Scientist: How does a binder grip a helical surface where greasy side chains, including a tryptophan, sit among charged ones? That is the problem posed by this site on a DUF2383 domain-containing protein from Cytophagales.

The target sequence is: MNVKETRGEVLDQLNKLLTSAHDAEKGYQEAAENVKDAELKSLFLAQSRERAEFGQELDREIRALGGDPEGGTSLASDLHRAWINIKSAVSGSTDKAVAEECQRGDAEALDEYRDVLEQTDIAASTRELLLRQKSKVESAHATMGRLALVV

The starting minibinder, our first template, is: ERWFRFRPADRRRFKRSFGRDLPPEAEEAFERFMSADGSIFPVRDARELIRAARAGDAEEARRLRERFAAEGMSALAALAELYERQIRLR

A model of the two together, with the target as the first chain:
Amino acid sequence: MNVKETRGEVLDQLNKLLTSAHDAEKGYQEAAENVKDAELKSLFLAQSRERAEFGQELDREIRALGGDPEGGTSLASDLHRAWINIKSAVSGSTDKAVAEECQRGDAEALDEYRDVLEQTDIAASTRELLLRQKSKVESAHATMGRLALVV
Amino acid sequence: ERWFRFRPADRRRFKRSFGRDLPPEAEEAFERFMSADGSIFPVRDARELIRAARAGDAEEARRLRERFAAEGMSALAALAELYERQIRLR
Repeated sequence: MNVKETRGEVLDQLNKLLTSAHDAEKGYQEAAENVKDAELKSLFLAQSRERAEFGQELDREIRALGGDPEGGTSLASDLHRAWINIKSAVSGSTDKAVAEECQRGDAEALDEYRDVLEQTDIAASTRELLLRQKSKVESAHATMGRLALVV
Repeated sequence: ERWFRFRPADRRRFKRSFGRDLPPEAEEAFERFMSADGSIFPVRDARELIRAARAGDAEEARRLRERFAAEGMSALAALAELYERQIRLR
């Protein structure tokens, strides 16, 4: 087994999750800007802060493995959010639609956590970190689904 | 210059977001965008388009559309057209 190549693959996977955390942080920040309900705004800002914390944890993990953390959101996500914001300005967005988009974003993040956790090469402490983060994203996904039903 | 890959997951997200209320000419631009397999986008061009979109600047989106088309970047040109048309509806 080539340890350097295996570590490089793990680092690439962790950087995908780091980018997803940055995307979610920005996505929830912008969701908070687009909703009118003050309680939803507060909830979205709290989610944005939690995703920033995930990013910090992943940054530390990547550095501990000798890697270089990638900064920023993905450009593909930035292009998508720009479209959503333009479309929302034309047709108006409802608080329901904003919550549904957050729910879809979290579903995609959960797919990425699952993909990384299927790797057999990650250390137990790294696996434990990812499981904890995934669990919190699962809770957010469920919360956004419930909010979309009542708003 | 640096490039980034527009992954299949990115395209699925766009497809879900574009699925309703497009006028016919925007549908054509959307289909051109979606048919660009394995798109590799220059980072600088994508950033310019994002900035124009965030500013709500339809004229800049039009200028970018024309430039991207002239440079053979048909997927980015189609995306710029989508932004341009939607901004003008605001």

Colleague: The starting design lays mostly nonpolar side chains against the target's Leu75, Leu79, Trp83, Ile86 and Val90, while its first helix reaches His80 and Glu108. Every structure and binding outcome here comes from computation rather than experiment.

Scientist: Is Arg90Leu worth making in the binder?

Colleague: Probably, yes: a gain in binding is predicted, and this mutant becomes the template. Both side chains rest on the target's Ala89 and Val90 from the binder's tip. Leucine presumably suits that nonpolar patch because it covers it without bringing a charge.

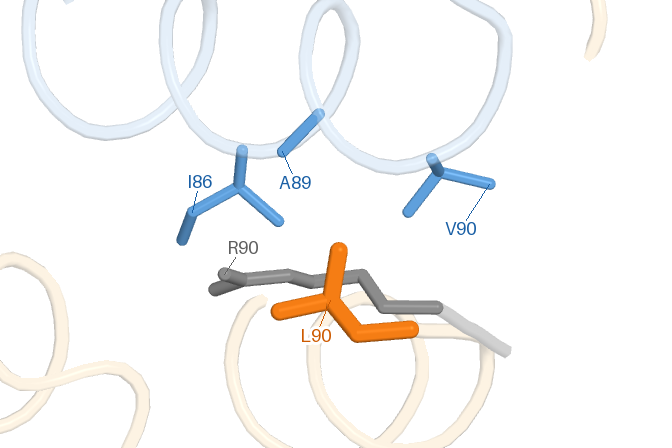
Arg90Leu near target Ile86, Ala89 and Val90, with the old side chain gray, the new one orange and target residues blue. Dashes in these pictures mark polar contacts in a single prediction; the text follows the consensus of the predictions, so the two can differ.

Scientist: If the binder carried Arg7Gly, Phe14Tyr and Arg20Lys, would it bind more strongly?

Colleague: No, it is predicted to weaken sharply, with no reliable docking arrangement. In the template, Arg7 pairs with the target's Glu112, Phe14 lies against its Leu79 and His80, and Arg20 makes a backbone hydrogen bond with its Lys87. Losing a salt bridge or burying a hydroxyl could hurt, but the replacements can't be judged separately.

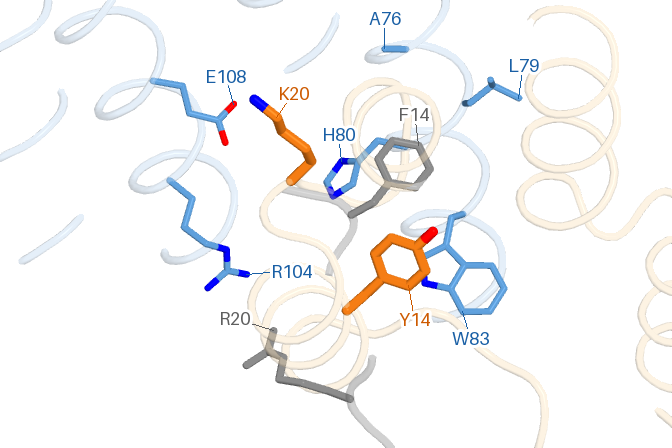
Phe14Tyr and Arg20Lys laid onto the earlier pose, near target Leu79, His80, Trp83 and Glu108.

Scientist: If Leu89Arg were the only difference from the template, would binding stay the same?

Colleague: No, predicted binding drops steeply, and the complex becomes uncertain. Leu89, ending the binder's fifth helix, touches the target's Val90. Arginine likely puts a charge where a hydrophobic contact is needed.

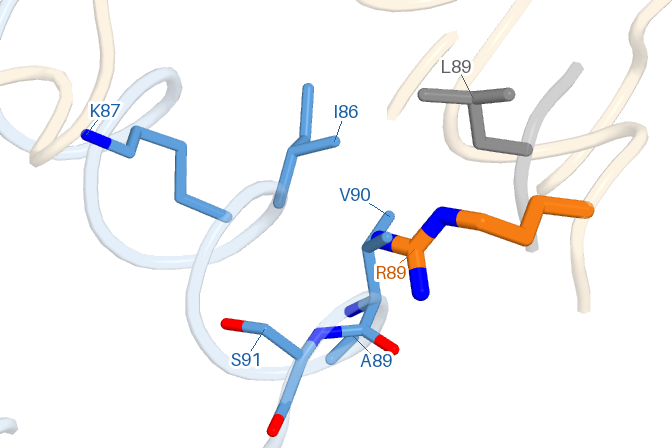
Leu89Arg laid onto the earlier pose, near target Ile86, Ala89 and Val90.

Scientist: Is a mutant with Met73Leu, Leu79Met and Leu89Arg a stronger binder or a weaker one?

Colleague: A much weaker one in the predictions, with no dependable pose. The binder's Met73 has no consistent target contact, and its Leu79 meets the target's own Leu79. Since Leu89Arg is so damaging alone, we learn little about the other two.

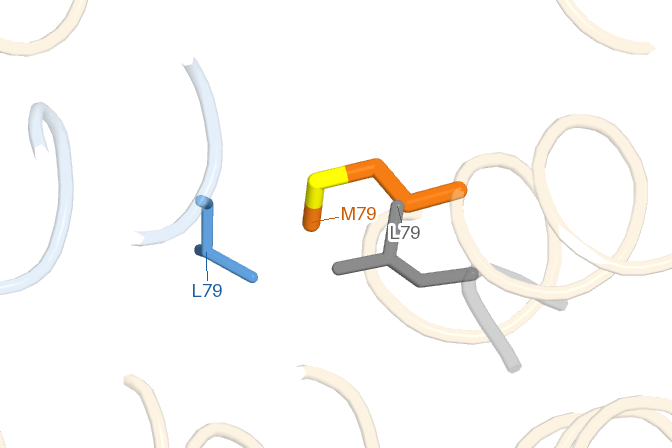
Leu79Met in the binder, beside target Leu79.

Scientist: Would Leu79Trp in the binder be worthwhile?

Colleague: Probably not; binding is predicted to fall a long way. The leucine-to-leucine contact gives way to an uncertain complex. Tryptophan is hydrophobic too, so I suspect its large, rigid ring doesn't fit this spot on the fifth helix.

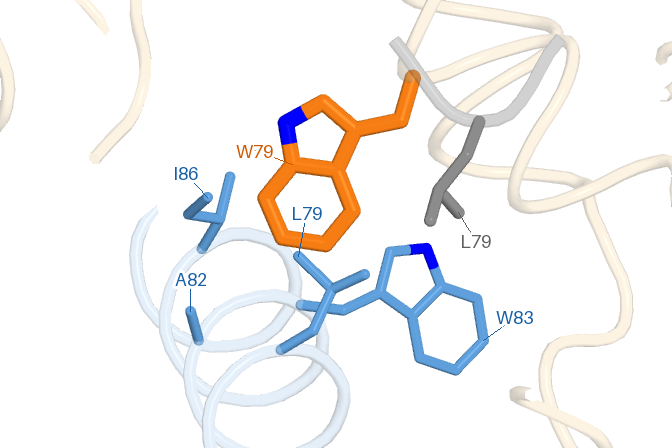
Leu79Trp in the binder, near target Leu79, Ala82, Trp83 and Ile86.

Scientist: Would Phe18Leu, Tyr83Phe and Leu90Ala together strengthen binding?

Colleague: No, it is expected to weaken. Binder residue 18 keeps the target's Trp83 but loses His80. Residue 83 loses its hydrogen bond to the backbone of target Leu79 and its contact with Ala82, while Ala90 only grazes the target's Ala89 and Val90. Thinner packing may be the cause, though no single replacement can be blamed.

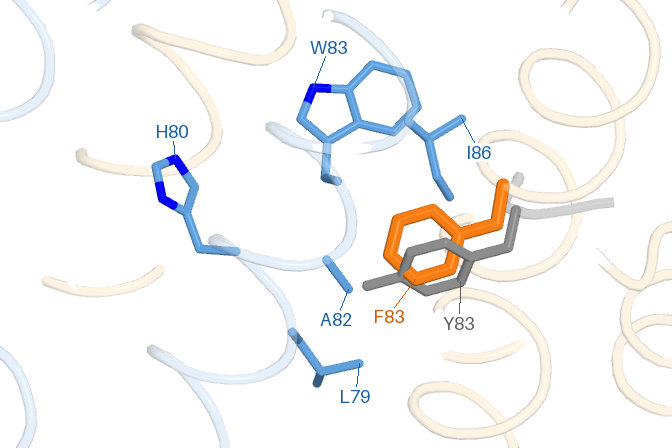
Tyr83Phe near target Leu79, Ala82, Trp83 and Ile86.

Scientist: With only Phe14Trp changed, would binding hold steady?

Colleague: No, the computed binding falls heavily, and the binder finds no convincing placement. Phe14, on the first helix, nestles against the target's Leu79 and His80. Tyrosine here was also part of a much weaker mutant, so there may be little room for a larger, more polar ring.

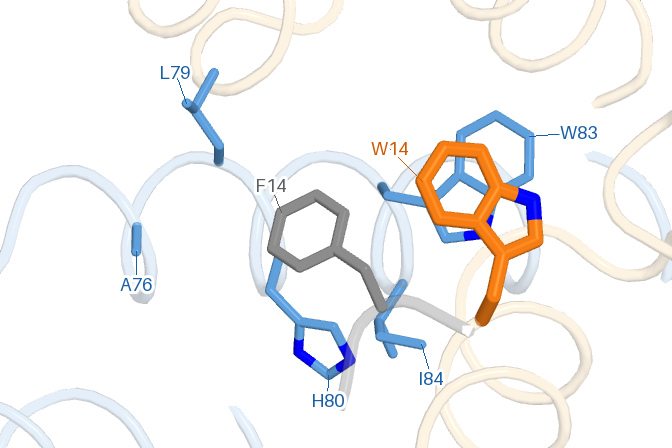
Phe14Trp laid onto the earlier pose, near target Leu79, His80 and Trp83.

Scientist: Does Tyr83Asn make a stronger binder than the template, or a weaker one?

Colleague: A far weaker one, as predicted, without a trustworthy pose. The binder's Tyr83 sits among the target's Leu79, Ala82, Trp83 and Ile86. A short, polar amide is probably a poor partner for such oily surroundings.

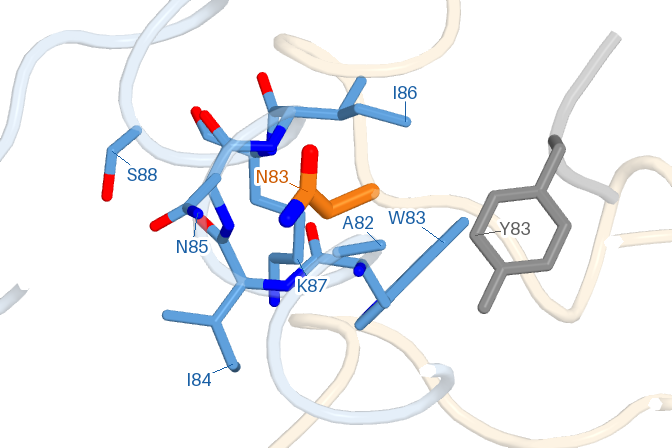
Tyr83Asn laid onto the earlier pose, near target Ala82, Trp83 and Ile86.

Scientist: What about Asp10Glu? Is it worth it?

Colleague: Probably not: a large loss of binding is predicted, and the docking is unresolved. Asp10, on the binder's first helix, touches the target's Ala76. Glutamate keeps the charge and adds just one methylene, so the contacts don't explain a loss this big.

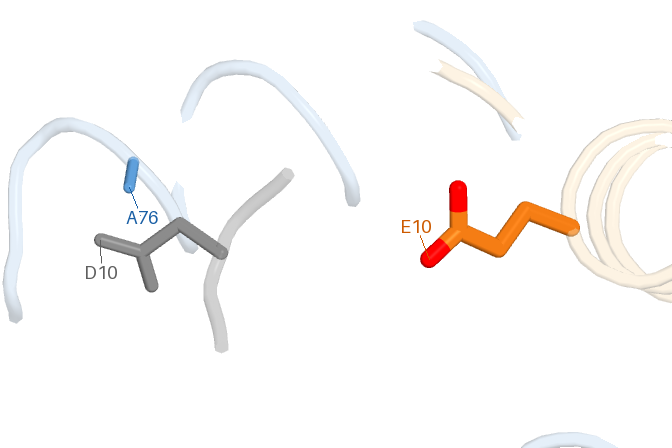
Asp10Glu laid onto the earlier pose, near target Ala76.

Scientist: Would the binder hold on more tightly with Val43Lys?

Colleague: No, its predicted grip is much weaker, with no well-defined complex. Val43, on the third helix, rests against the target's Leu75. A long, charged lysine plausibly disrupts that compact hydrophobic contact.

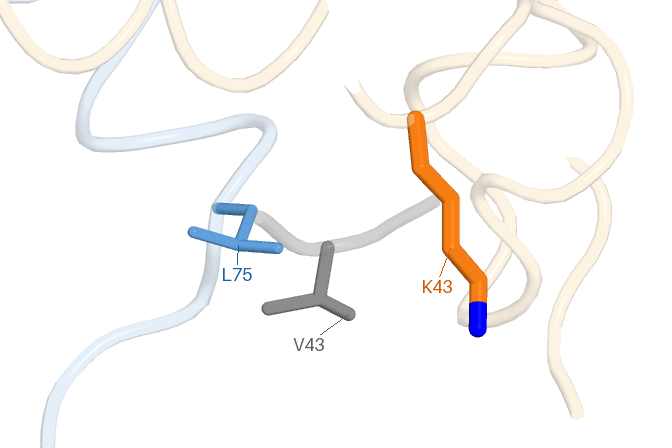
Val43Lys laid onto the earlier pose, near target Leu75.

Scientist: If the replacement were Val43Tyr, would binding match the template's?

Colleague: No, it decreases greatly in the model. Tyrosine still touches the target's Leu75, but the binder's Phe6 loses contact with target Leu79. The ring may displace neighbouring packing. Together with lysine, it suggests that this position prefers something small and nonpolar.

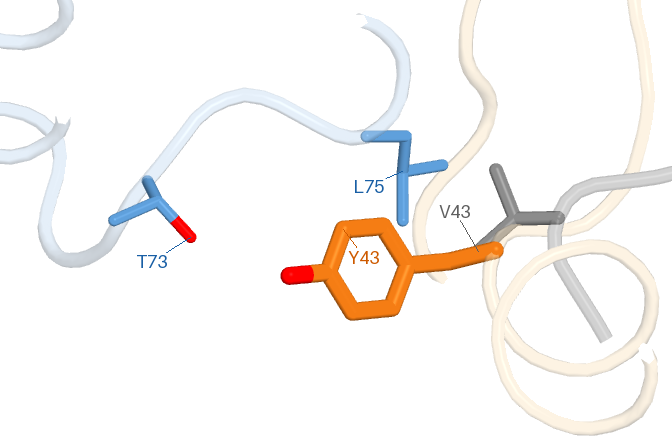
Val43Tyr near target Thr73 and Leu75.

Scientist: Which describes the Ile50Ala mutant, stronger or weaker?

Colleague: Weaker, by a wide predicted margin, and its placement is uncertain. Ile50 reaches from the binder's third helix to the target's Asp78 and Leu79. Alanine is probably too short to fill that space.

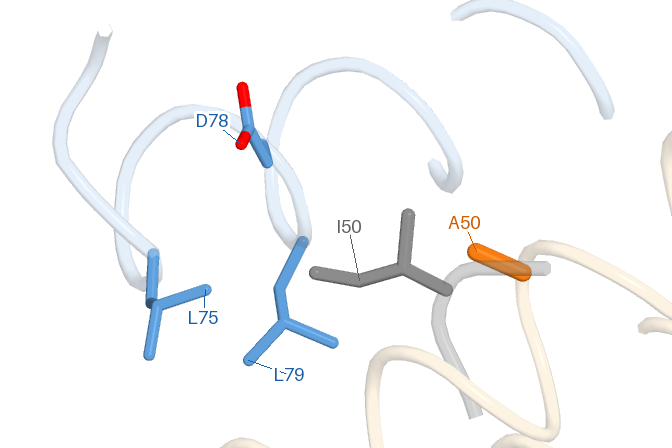
Ile50Ala laid onto the earlier pose, near target Leu75, Asp78 and Leu79.

Scientist: Are Met34Glu, Gly56Arg and Gln86Met worth making together?

Colleague: Probably, yes. Binding is predicted to improve, and all three enter the template. Binder residue 34 has no lasting target contact either way, while Arg56, in a loop, now brushes the target's Asn85 and Ala89. Gln86 touched the target's Trp83 and Ile86; methionine instead meets Trp83, Lys87 and Val90. A flexible nonpolar chain may suit that surface, but its share of the gain isn't isolated.

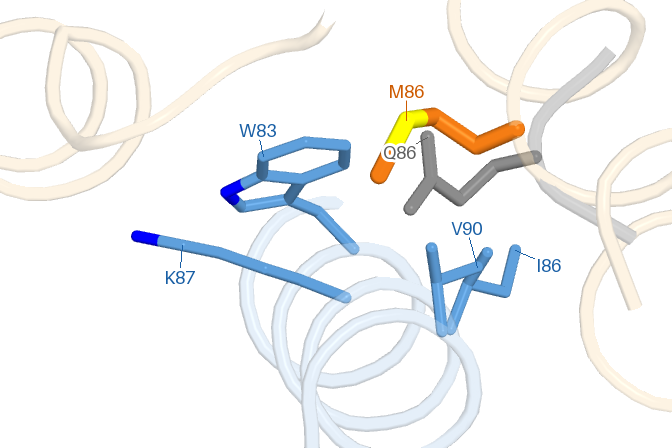
Gln86Met near target Trp83, Ile86, Lys87 and Val90.

Scientist: If the binder carried Arg13Tyr, Arg20Lys and Leu22Met, would binding get stronger?

Colleague: No, the prediction is that it weakens. Tyr13 keeps the target's His80, touches Arg104 and hydrogen-bonds to Glu101, but gives up arginine's salt bridge with Glu108. Lys20 no longer sits near the like charge of target Arg104, and Met22 loses target Trp83.

Elsewhere, the binder's Phe14 gains Trp83 and its Phe18 gains Lys87. However, its Asp10 leaves Ala76, its Arg16 loses a salt bridge with Glu108, and its Ser17 loses a hydrogen bond to His80. Those losses may outweigh the gains, without singling out one replacement.

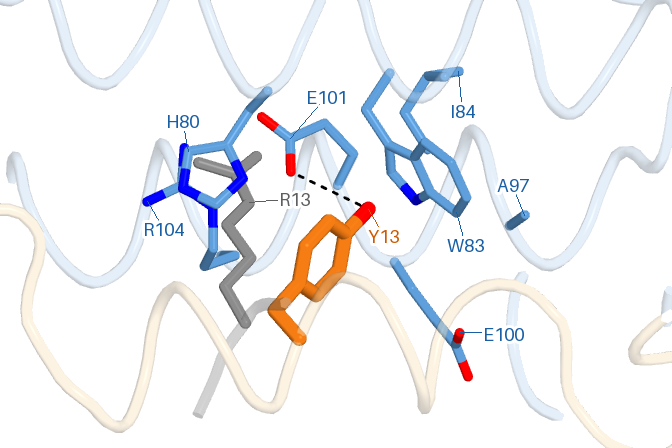
Arg13Tyr with the old binder laid onto the new pose, near target His80, Glu101 and Arg104.

Scientist: If Tyr83Leu were the only change, would binding remain the same?

Colleague: No, it is predicted to increase, so this becomes the template. Leucine touches only the target's Trp83, giving up Leu79, Ala82, Ile86 and the backbone hydrogen bond. Meanwhile the first helix changes partners. The binder's Phe14 trades target Leu79 and His80 for Trp83, and its Ser17 reaches Ile84. Its Arg13 gains a salt bridge with Glu101, though its Arg16 loses the one with Glu108. My inference is that a smaller side chain lets the interface resettle, provided it stays hydrophobic, as asparagine does not.

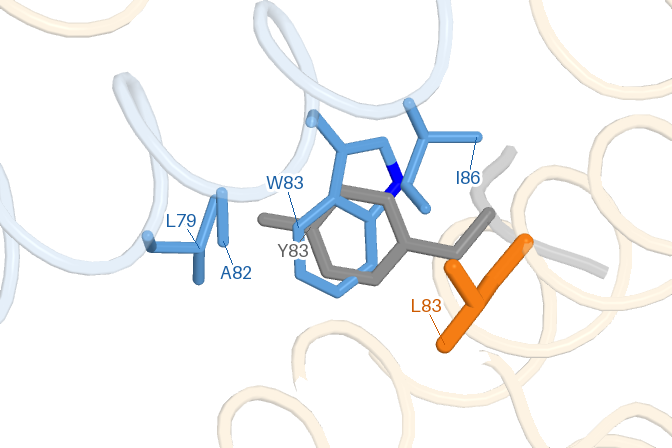
Tyr83Leu near target Leu79, Ala82, Trp83 and Ile86.

Scientist: Which design comes out best overall?

Colleague: The one carrying Met34Glu, Gly56Arg, Tyr83Leu, Gln86Met and Arg90Leu. It is predicted to bind far better than the start, with a confidently modelled interface.

Its sequence is: ERWFRFRPADRRRFKRSFGRDLPPEAEEAFERFESADGSIFPVRDARELIRAARARDAEEARRLRERFAAEGMSALAALAELLERMIRLL

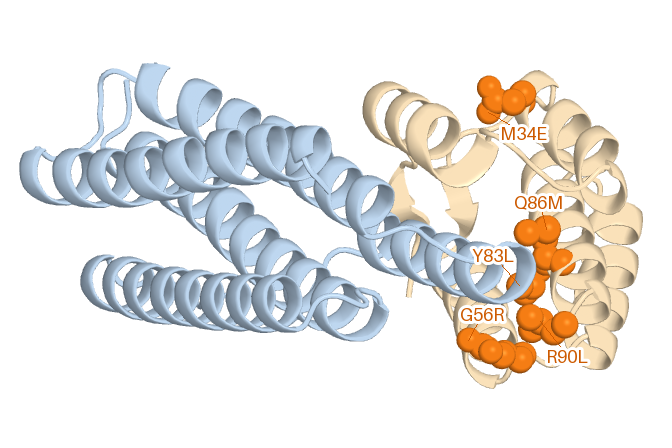
The final complex, with the target pale blue, the binder pale orange and side chains that differ from the start as orange spheres.

Scientist: So what does this target want from a binder?

Colleague: The predictions favor a fitted hydrophobic surround for the target's Trp83, supplied here by binder Phe14, Phe18, Leu49, Ala53, Leu79, Leu82 and Leu83. On one side, compact Val43 and larger Ile50 cover the target's Leu75 and Leu79. On the other, Met86, Leu89 and Leu90 cover its Val90. At the polar edge, the best design keeps Arg13 paired with the target's Glu101 and Glu108, and retains Asp10, where even glutamate fares badly.

They argue against a positive charge at binder positions 43, 89 or 90, a small polar side chain at 83, bulkier rings at 14, 43 or 79, and trimming Ile50 to alanine. Matching size and polarity appears to matter more than preserving every hydrogen bond.